Interviewer: What surface does this nanobody cover? Its target is an acyl carrier protein from an Alphaproteobacteria bacterium.

The target sequence is MSKRRSRHSPGPEAIAKAVSEMLCRVCEQPAVALPGDLPLAEVPNIDSLRLLQAIALLEEQFSIEIEVVALERLQRVRDIVAIISDALPEE

The starting binder is EVQLVESGGGLVQAGGSLGLSCSASGLTVSDYEMGWYRQAPGKQREFVARILVIGIIWYADTVKGRFTISRDNAKNTVYLQMNSLKPEDTAVYYCSSRRSSEPTYWGQGTLVTVSS

A model of the two together, with the target as the first chain:
């Protein structure tokens, strides 16, 4: 049972919104839009556990698997958006 | 009691290099996210570098390519190698340690002055 239309993939803005919400949620921060160029190190309250939690929840939300090697490249919020976008099936 | 003690600060000419050390006691550095922050006079403390428990390393844009964070678990010590130093790098440098559910611990700081 899918929560979205089977023929649509989320657009870049929808993915970015989901990433911001998840990062804020795991970091126990108010939900705000995080700029794509914001370094992950500057996300308030971010740490290794919270980063991994956010990734796992995003994998579940988008029904994707993110390779561990891709995590090594994470520097900015937009990098998470990019790995999700790359892992989504093509329409 | 957790203690973080920075050392290695001093006066260096622009273009030069300097290595900072952070010796930890009361915690094991491999169990914590270890980092370096800096504070210039009249400015807020800013992020410089952080090494996550899972091995990811983050740098501020202003230092990337010039600074290197590393740790030596046997010596319970974290390092910051600073190359190609600029006057803008002048600041008090602080070592930090962080783990979920614990307060962030800070060292006393070590002053780095980069002259032109």
């Amino acid at each position: 049972m899918s929560k979205r239309r089977s023929r649509h993939s989320p657009g870049p803005e929808a993915i970015a919104k989901a990433v911001s919400e998840m990062l804020c949620r795991v970091c126990e921060q108010p939900a705000v839009a995080l700029p794509g160029d914001l370094p992950l190190a500057e996300v308030p309250n971010i740490d290794s556990l919270r980063l991994l939690q956010a990734i796992a929840l995003l994998e579940e939300q988008f029904s994707i698997e993110i390779e561990v090697v891709a995590l090594e490249r994470l520097q900015r919020v937009r990098d998470i958006v990019a790995i999700i976008s790359d892992a989504l099936p093509e329409e | 009691e957790v203690q973080l003690v920075e050392s290695g600060g001093g006066l260096v000419q622009a273009g030069g290099s300097l290595g900072l050390s952070c010796s930890a006691s009361g915690l094991t550095v491999s169990d914590y996210e270890m980092g370096w922050y800096r504070q210039a006079p009249g400015k807020q403390r800013e992020f410089v570098a952080r090494i996550l428990v899972i091995g990811i390393i983050w740098y501020a844009d202003t230092v990337k390519g010039r600074f290197t964070i590393s740790r030596d678990n046997a010596k319970n010590t974290v390092y910051l190698q600073m190359n190609s130093l600029k006057p803008e790098d002048t600041a008090v440098y602080y070592c930090s340690s962080r783990r979920s559910s614990e307060p962030t611990y800070w060292g006393q700081g070590t002053l780095v002055t980069v002259s032109s």

Designer: A patch of helices and adjoining loops, where hydrophobic side chains lie among polar and charged ones. Every structure and binding change we discuss is a computational prediction, not an observation. Numbering runs sequentially along each chain and follows no antibody scheme.

Interviewer: The starting design is the current lead, and it has no reliable pose, so its contacts are unknown. Before I order L52Q, in the binder's CDR2, is it predicted to hurt binding?

Designer: Yes, predicted binding suffers. Glutamine makes a hydrophobic position polar, but this variant has no reliable pose either, so contacts can't explain the loss.

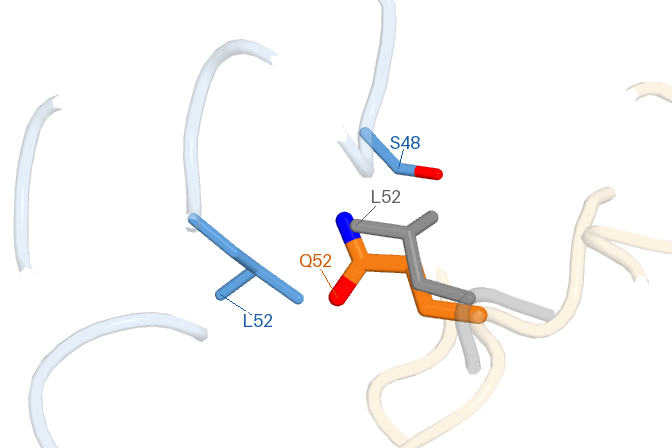
L52Q near target Ser48 and Leu52, with the old binder laid onto the new pose, the old side chain gray, the new one orange and target residues blue. The close-ups each come from a single predicted structure, whose polar contacts are dashed; a bond that most other predictions lack is treated as absent in the text.

Interviewer: Binder Ile54, also in CDR2, likewise has no known partners. Does I54R reduce the modelled hold on the target?

Designer: Yes, the modelled hold is reduced, and the pose stays uncertain. A long, charged side chain may be a poor replacement for a compact hydrophobic one, but that is only a guess.

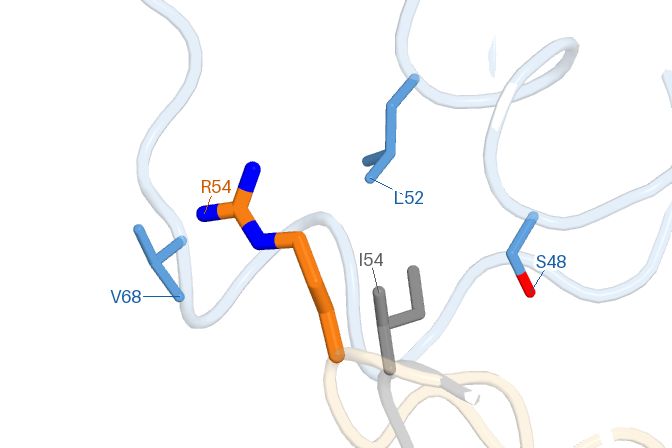
I54R with target Ser48, Leu52 and Val68.

Interviewer: Y59W enlarges an aromatic residue in CDR2, again with no contacts to go on. Is it likely to be harmful?

Designer: No, likely beneficial, and it becomes the current lead. A credible pose emerges, with the backbone of binder Trp59 hydrogen bonding to target Gln75. Tyrosine has the same backbone, so that bond doesn't explain why the larger ring helps.

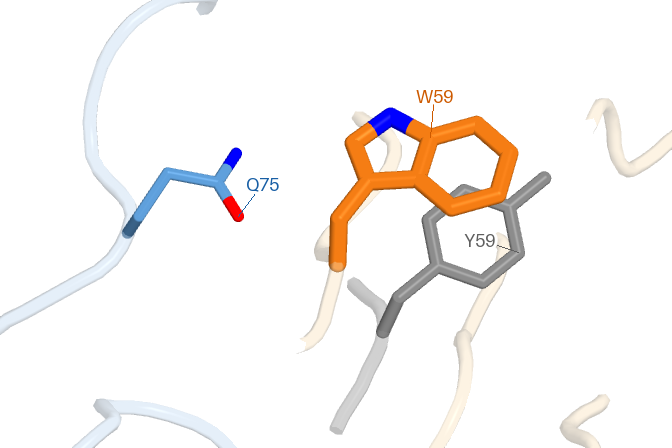
Y59W with target Gln75.

Interviewer: In that lead, binder Leu52 rests against target Ser48. Would you expect L52I to hurt binding?

Designer: Yes, predicted binding suffers badly, and the pose is no longer dependable. Isoleucine is just as hydrophobic but branches closer to the backbone. With glutamine also losing, I infer that leucine's particular shape matters.

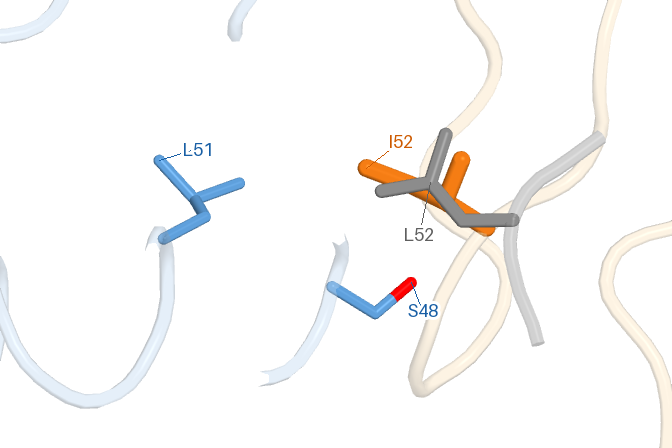
L52I with target Ser48 and Leu51.

Interviewer: Binder Trp58, in CDR2, lies against target Leu40, Ala41, Ile46, Leu51 and Gln75, and hydrogen bonds to the backbone of Leu74. Does W58N loosen the computed hold?

Designer: Yes, the computed hold is far weaker, with no trustworthy pose. Asparagine can donate a hydrogen bond, but it is probably too small and polar to fill that largely hydrophobic pocket.

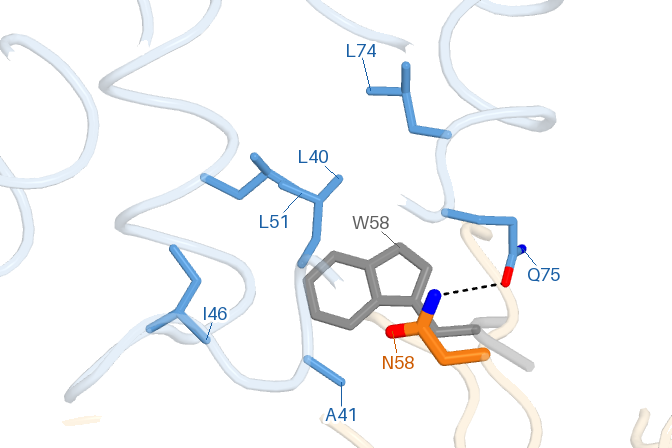
W58N with target Leu40, Ala41, Ile46, Leu51, Leu74 and Gln75.

Interviewer: In CDR3, binder Ser100 hydrogen bonds to target Asp47. Is S100T likely to do harm?

Designer: No, it likely helps, and it joins Y59W in the current lead. Thr100 keeps the bond to Asp47 and also meets target Leu49. Threonine retains the hydroxyl and adds a methyl group, which plausibly suits a spot where an acid adjoins a hydrophobic residue.

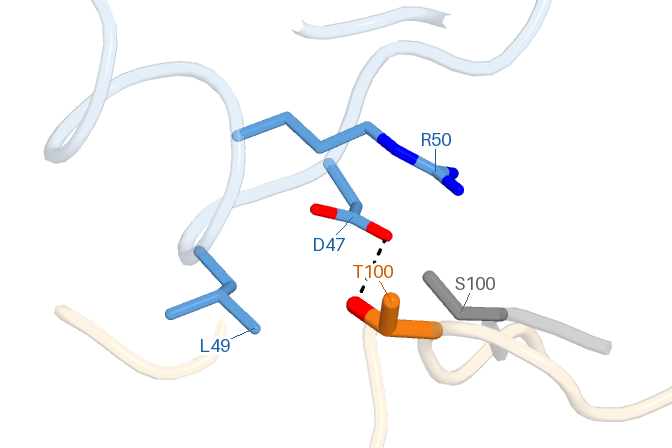
S100T with target Asp47, Leu49 and Arg50.

Interviewer: Binder Ile56, in CDR2, sits against target Leu71 and Glu72. Before I56L goes on the order sheet, is it predicted to hurt?

Designer: Yes, predicted binding drops. Leu56 touches Glu72 but not Leu71, and binder Ile54 loses contact with target Ser48. Moving the branch point may alter how this part of the loop sits.

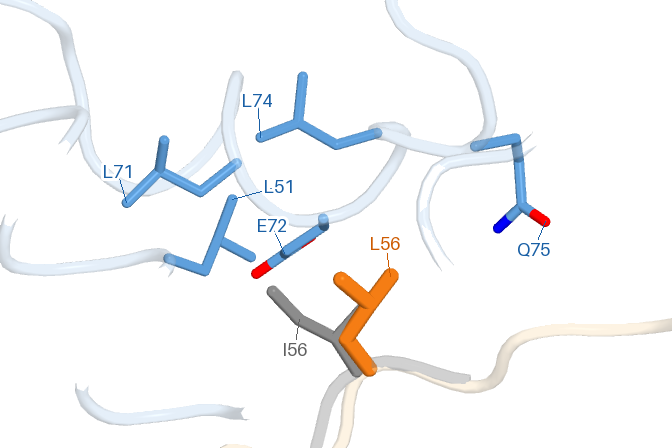
I56L with target Leu51, Leu71, Glu72, Leu74 and Gln75.

Interviewer: Binder Glu33, in CDR1, contacts target Asp47 and Ser48, hydrogen bonding to both the side chain and backbone of the serine. Does E33Q reduce the modelled hold?

Designer: Yes, the modelled hold falls sharply, and no clear pose remains. Glutamine is about the same size but neutral, with one acceptor oxygen replaced by a donor group. That suggests target Ser48 is better served by a carboxylate.

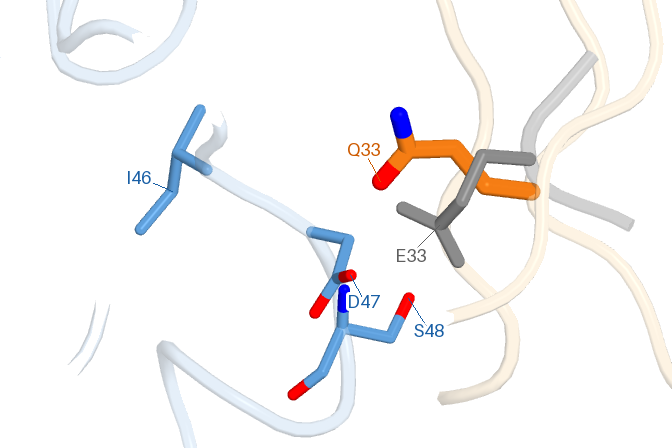
E33Q with target Ile46, Asp47 and Ser48.

Interviewer: In the current lead, binder Leu52 only grazes target Ser48 and Leu51. Is L52E likely to be harmful?

Designer: Yes, likely very harmful, and the model can't place the binder with confidence. Burying a charge could be costly, though that wouldn't account for isoleucine. All three replacements fit the idea that leucine helps shape the binding surface despite its light contact.

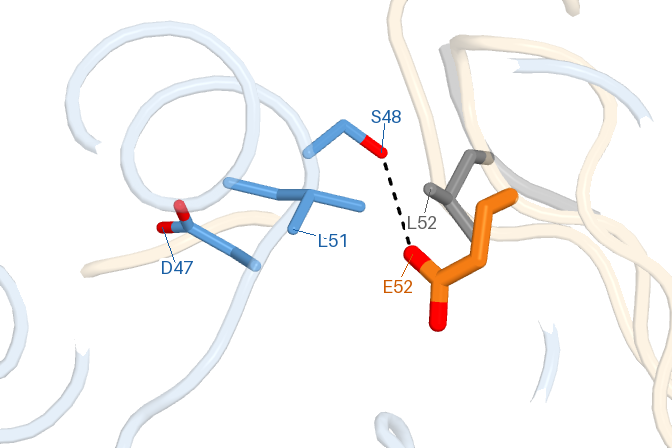
L52E with target Asp47, Ser48 and Leu51.

Interviewer: I56V shortens the binder residue lying on target Leu71 and Glu72. Should I expect it to hurt binding?

Designer: Yes, predicted binding is poorer. Val56 keeps both partners, yet binder Ile54 again comes away from target Ser48. Isoleucine's extra carbon may help position the loop, so keeping the same neighbors isn't enough.

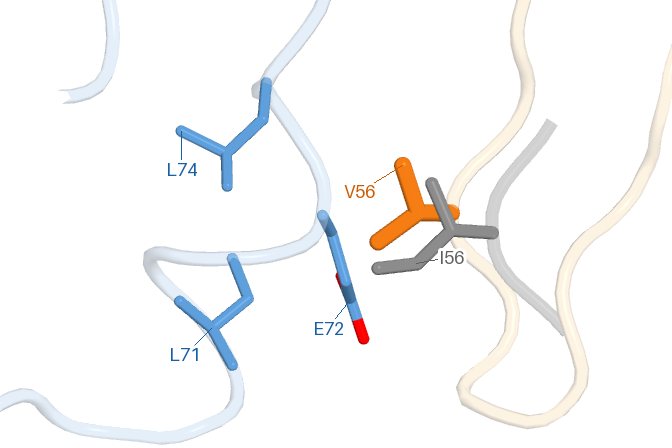
I56V with target Leu71, Glu72 and Leu74.

Interviewer: And I56T, which brings a hydroxyl to that same contact with target Leu71 and Glu72? Does it weaken the computed hold?

Designer: Yes, the computed hold weakens. Thr56 hydrogen bonds to the Leu71 backbone and touches Glu72. But binder Arg50 loses its bond to the backbone of target Ile46, and binder Ile54 loses target Ser48. The new bond apparently can't repay a poorer fit elsewhere.

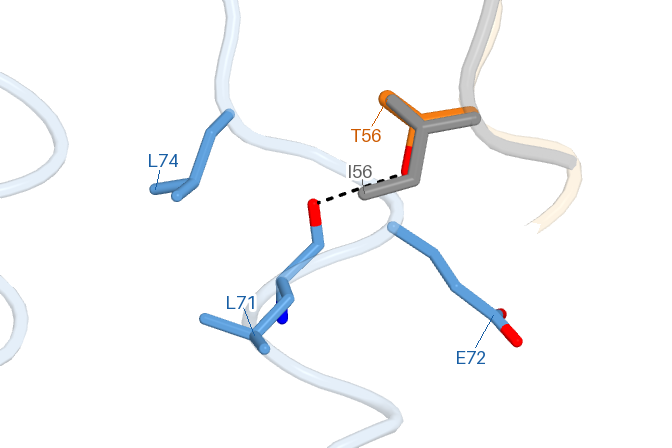
I56T with target Leu71, Glu72 and Leu74.

Interviewer: Binder Ile54 nestles against target Ser48 and the target's own Leu52. Is I54L likely to be harmful?

Designer: Yes, likely harmful. Leu54 keeps only target Leu52, and binder Ile56 loses target Glu72. Substitutions at either isoleucine disturb the other, so I suspect their shapes work together to seat the loop.

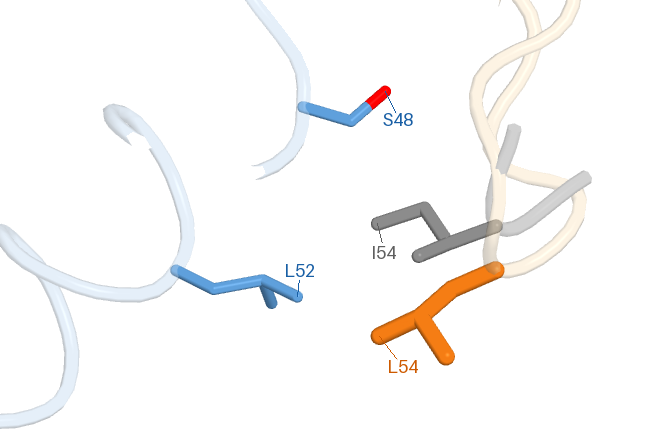
I54L with target Ser48 and Leu52.

Interviewer: W58I puts an aliphatic residue where binder Trp58 meets target Leu40, Ala41, Ile46, Leu51 and Gln75 and bonds to the Leu74 backbone. Before I order it, is it predicted to hurt?

Designer: Yes, predicted binding suffers greatly, and the pose becomes unreliable. Isoleucine lacks both the broad ring and its hydrogen bond donor. Taken with asparagine, this suggests that neither a small donor nor hydrophobicity alone can stand in for tryptophan.

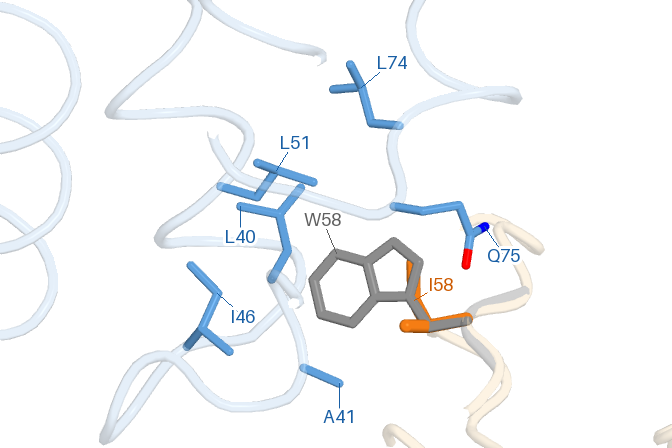
W58I laid onto the earlier design's pose, with target Leu40, Ala41, Ile46, Leu51, Leu74 and Gln75.

Interviewer: E33K reverses the charge of the binder residue that touches target Asp47 and bonds to Ser48. Does it reduce the modelled hold?

Designer: Yes, the modelled hold is greatly reduced, leaving no convincing pose. You might imagine lysine pairing with Asp47, but it can't accept hydrogen bonds through its side chain. As with glutamine, losing the carboxylate at Ser48 seems the likely cost.

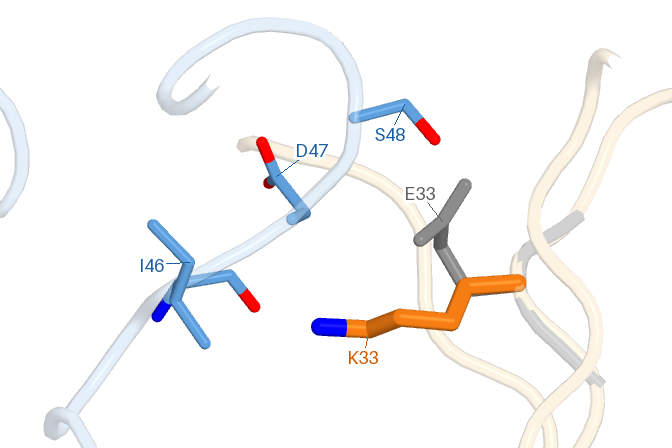
E33K laid onto the earlier design's pose, with target Ile46, Asp47 and Ser48.

Interviewer: E33D shortens that same side chain beside target Asp47 and Ser48. Is it likely to be harmful?

Designer: No, likely beneficial, and it is carried into the current lead. Asp33 still touches Ser48 and keeps both hydrogen bonds, but no longer contacts Asp47. Binder Arg98 now lies against Asp47, while binder Ile56 loses target Glu72. The shorter acid may satisfy the serine while keeping two negative charges apart.

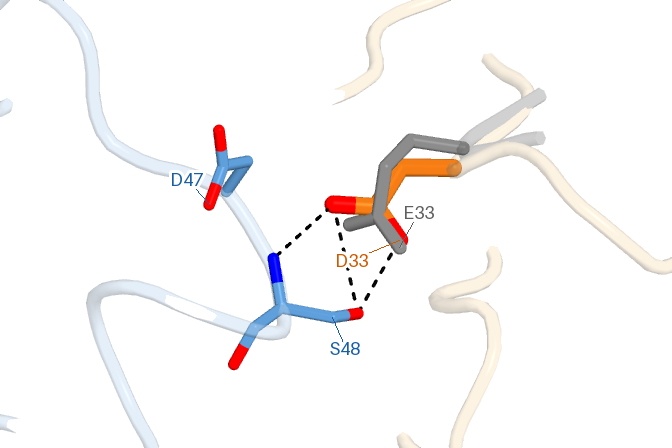
E33D with target Asp47 and Ser48.

Interviewer: Binder Ser101, in CDR3, has no lasting contact with the target. Would you expect S101N to hurt binding?

Designer: No, the prediction is essentially neutral, so the current lead keeps serine. Asn101 just brushes target Arg50. This position probably sits at the rim, where exchanging small polar residues matters little.

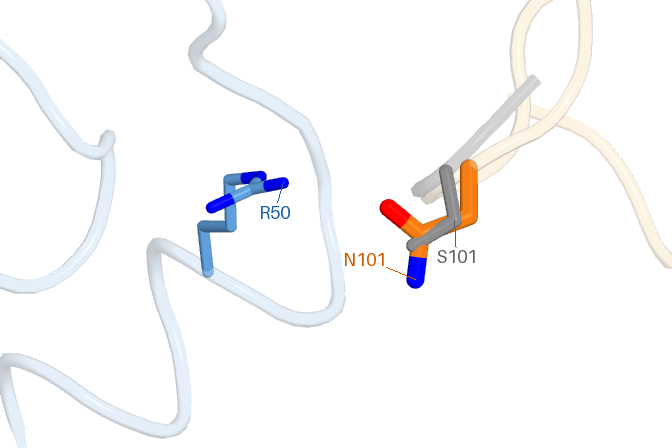
S101N with target Arg50.

Interviewer: Binder Ile56 now rests on target Leu71 alone. Does I56R reduce the computed hold?

Designer: Yes, the computed hold is much weaker. Arg56 touches target Glu72 and hydrogen bonds to the backbones of Glu72 and Leu74, but gives up Leu71. As with threonine, added bonds don't ensure improvement. All four replacements suggest that this site prefers isoleucine's hydrophobic shape.

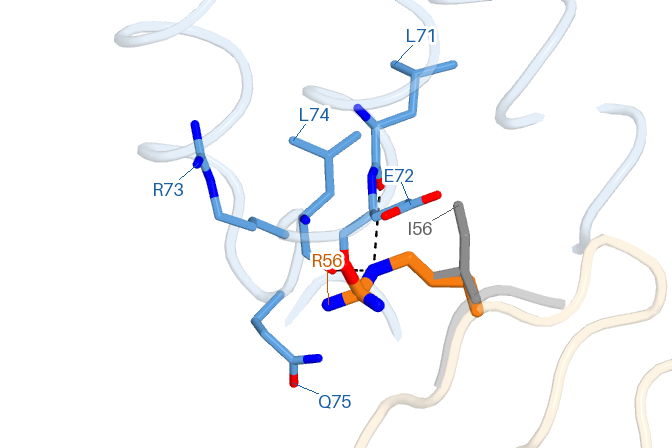
I56R with target Leu71, Glu72, Arg73, Leu74 and Gln75.

Interviewer: Which design comes out best overall?

Designer: The one carrying Y59W, S100T and E33D. Its predicted binding is far better than the starting design's, and its modelled interface is confident.

Its sequence is EVQLVESGGGLVQAGGSLGLSCSASGLTVSDYDMGWYRQAPGKQREFVARILVIGIIWWADTVKGRFTISRDNAKNTVYLQMNSLKPEDTAVYYCSSRRTSEPTYWGQGTLVTVSS

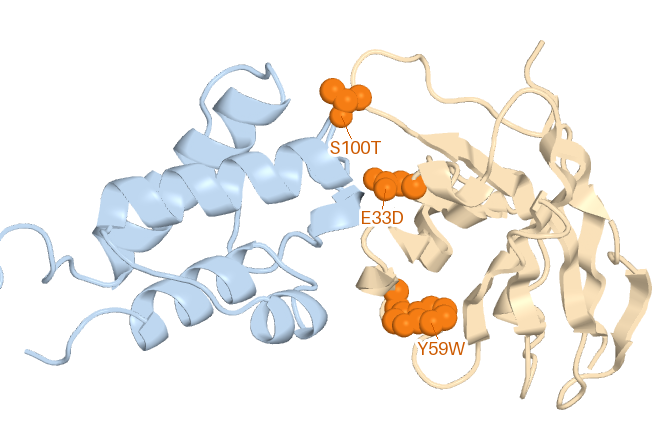
The whole final complex, with the target pale blue, the binder pale orange and the side chains changed by E33D, Y59W and S100T as orange spheres.

Interviewer: So what does this target want from a binder?

Designer: The predictions favor a tryptophan at binder position 58, filling the pocket around target Leu40, Ala41, Ile46 and Leu51 and bonding to the Leu74 backbone. They favor a short acid at binder position 33 for target Ser48, and threonine at 100 to serve both target Asp47 and Leu49. In CDR2 they favor leucine at 52 and isoleucines at 54 and 56, against target Ser48, Leu52 and Leu71 respectively. Tryptophan is preferred to tyrosine at 59, though the reason is unclear.

Other modelled contacts support these, but no substitution tests them. Binder Phe47 and Arg50 meet target Ala41, with that arginine bonding to the backbones of Ala41 and Ile46. The backbones of binder Val53 and Ile57 bond to target Ser48 and Gln75 respectively. Binder Arg98 lies against target Asp47, and binder Asp61 forms a salt bridge with target Arg76.

The predictions argue against shrinking binder Trp58, removing the negative charge at 33, or putting polar or charged side chains at 52, 54 or 56. Even the similar hydrophobic residues tried at those three positions lose ground, so the models favor preserving shape there over adding hydrogen bonds.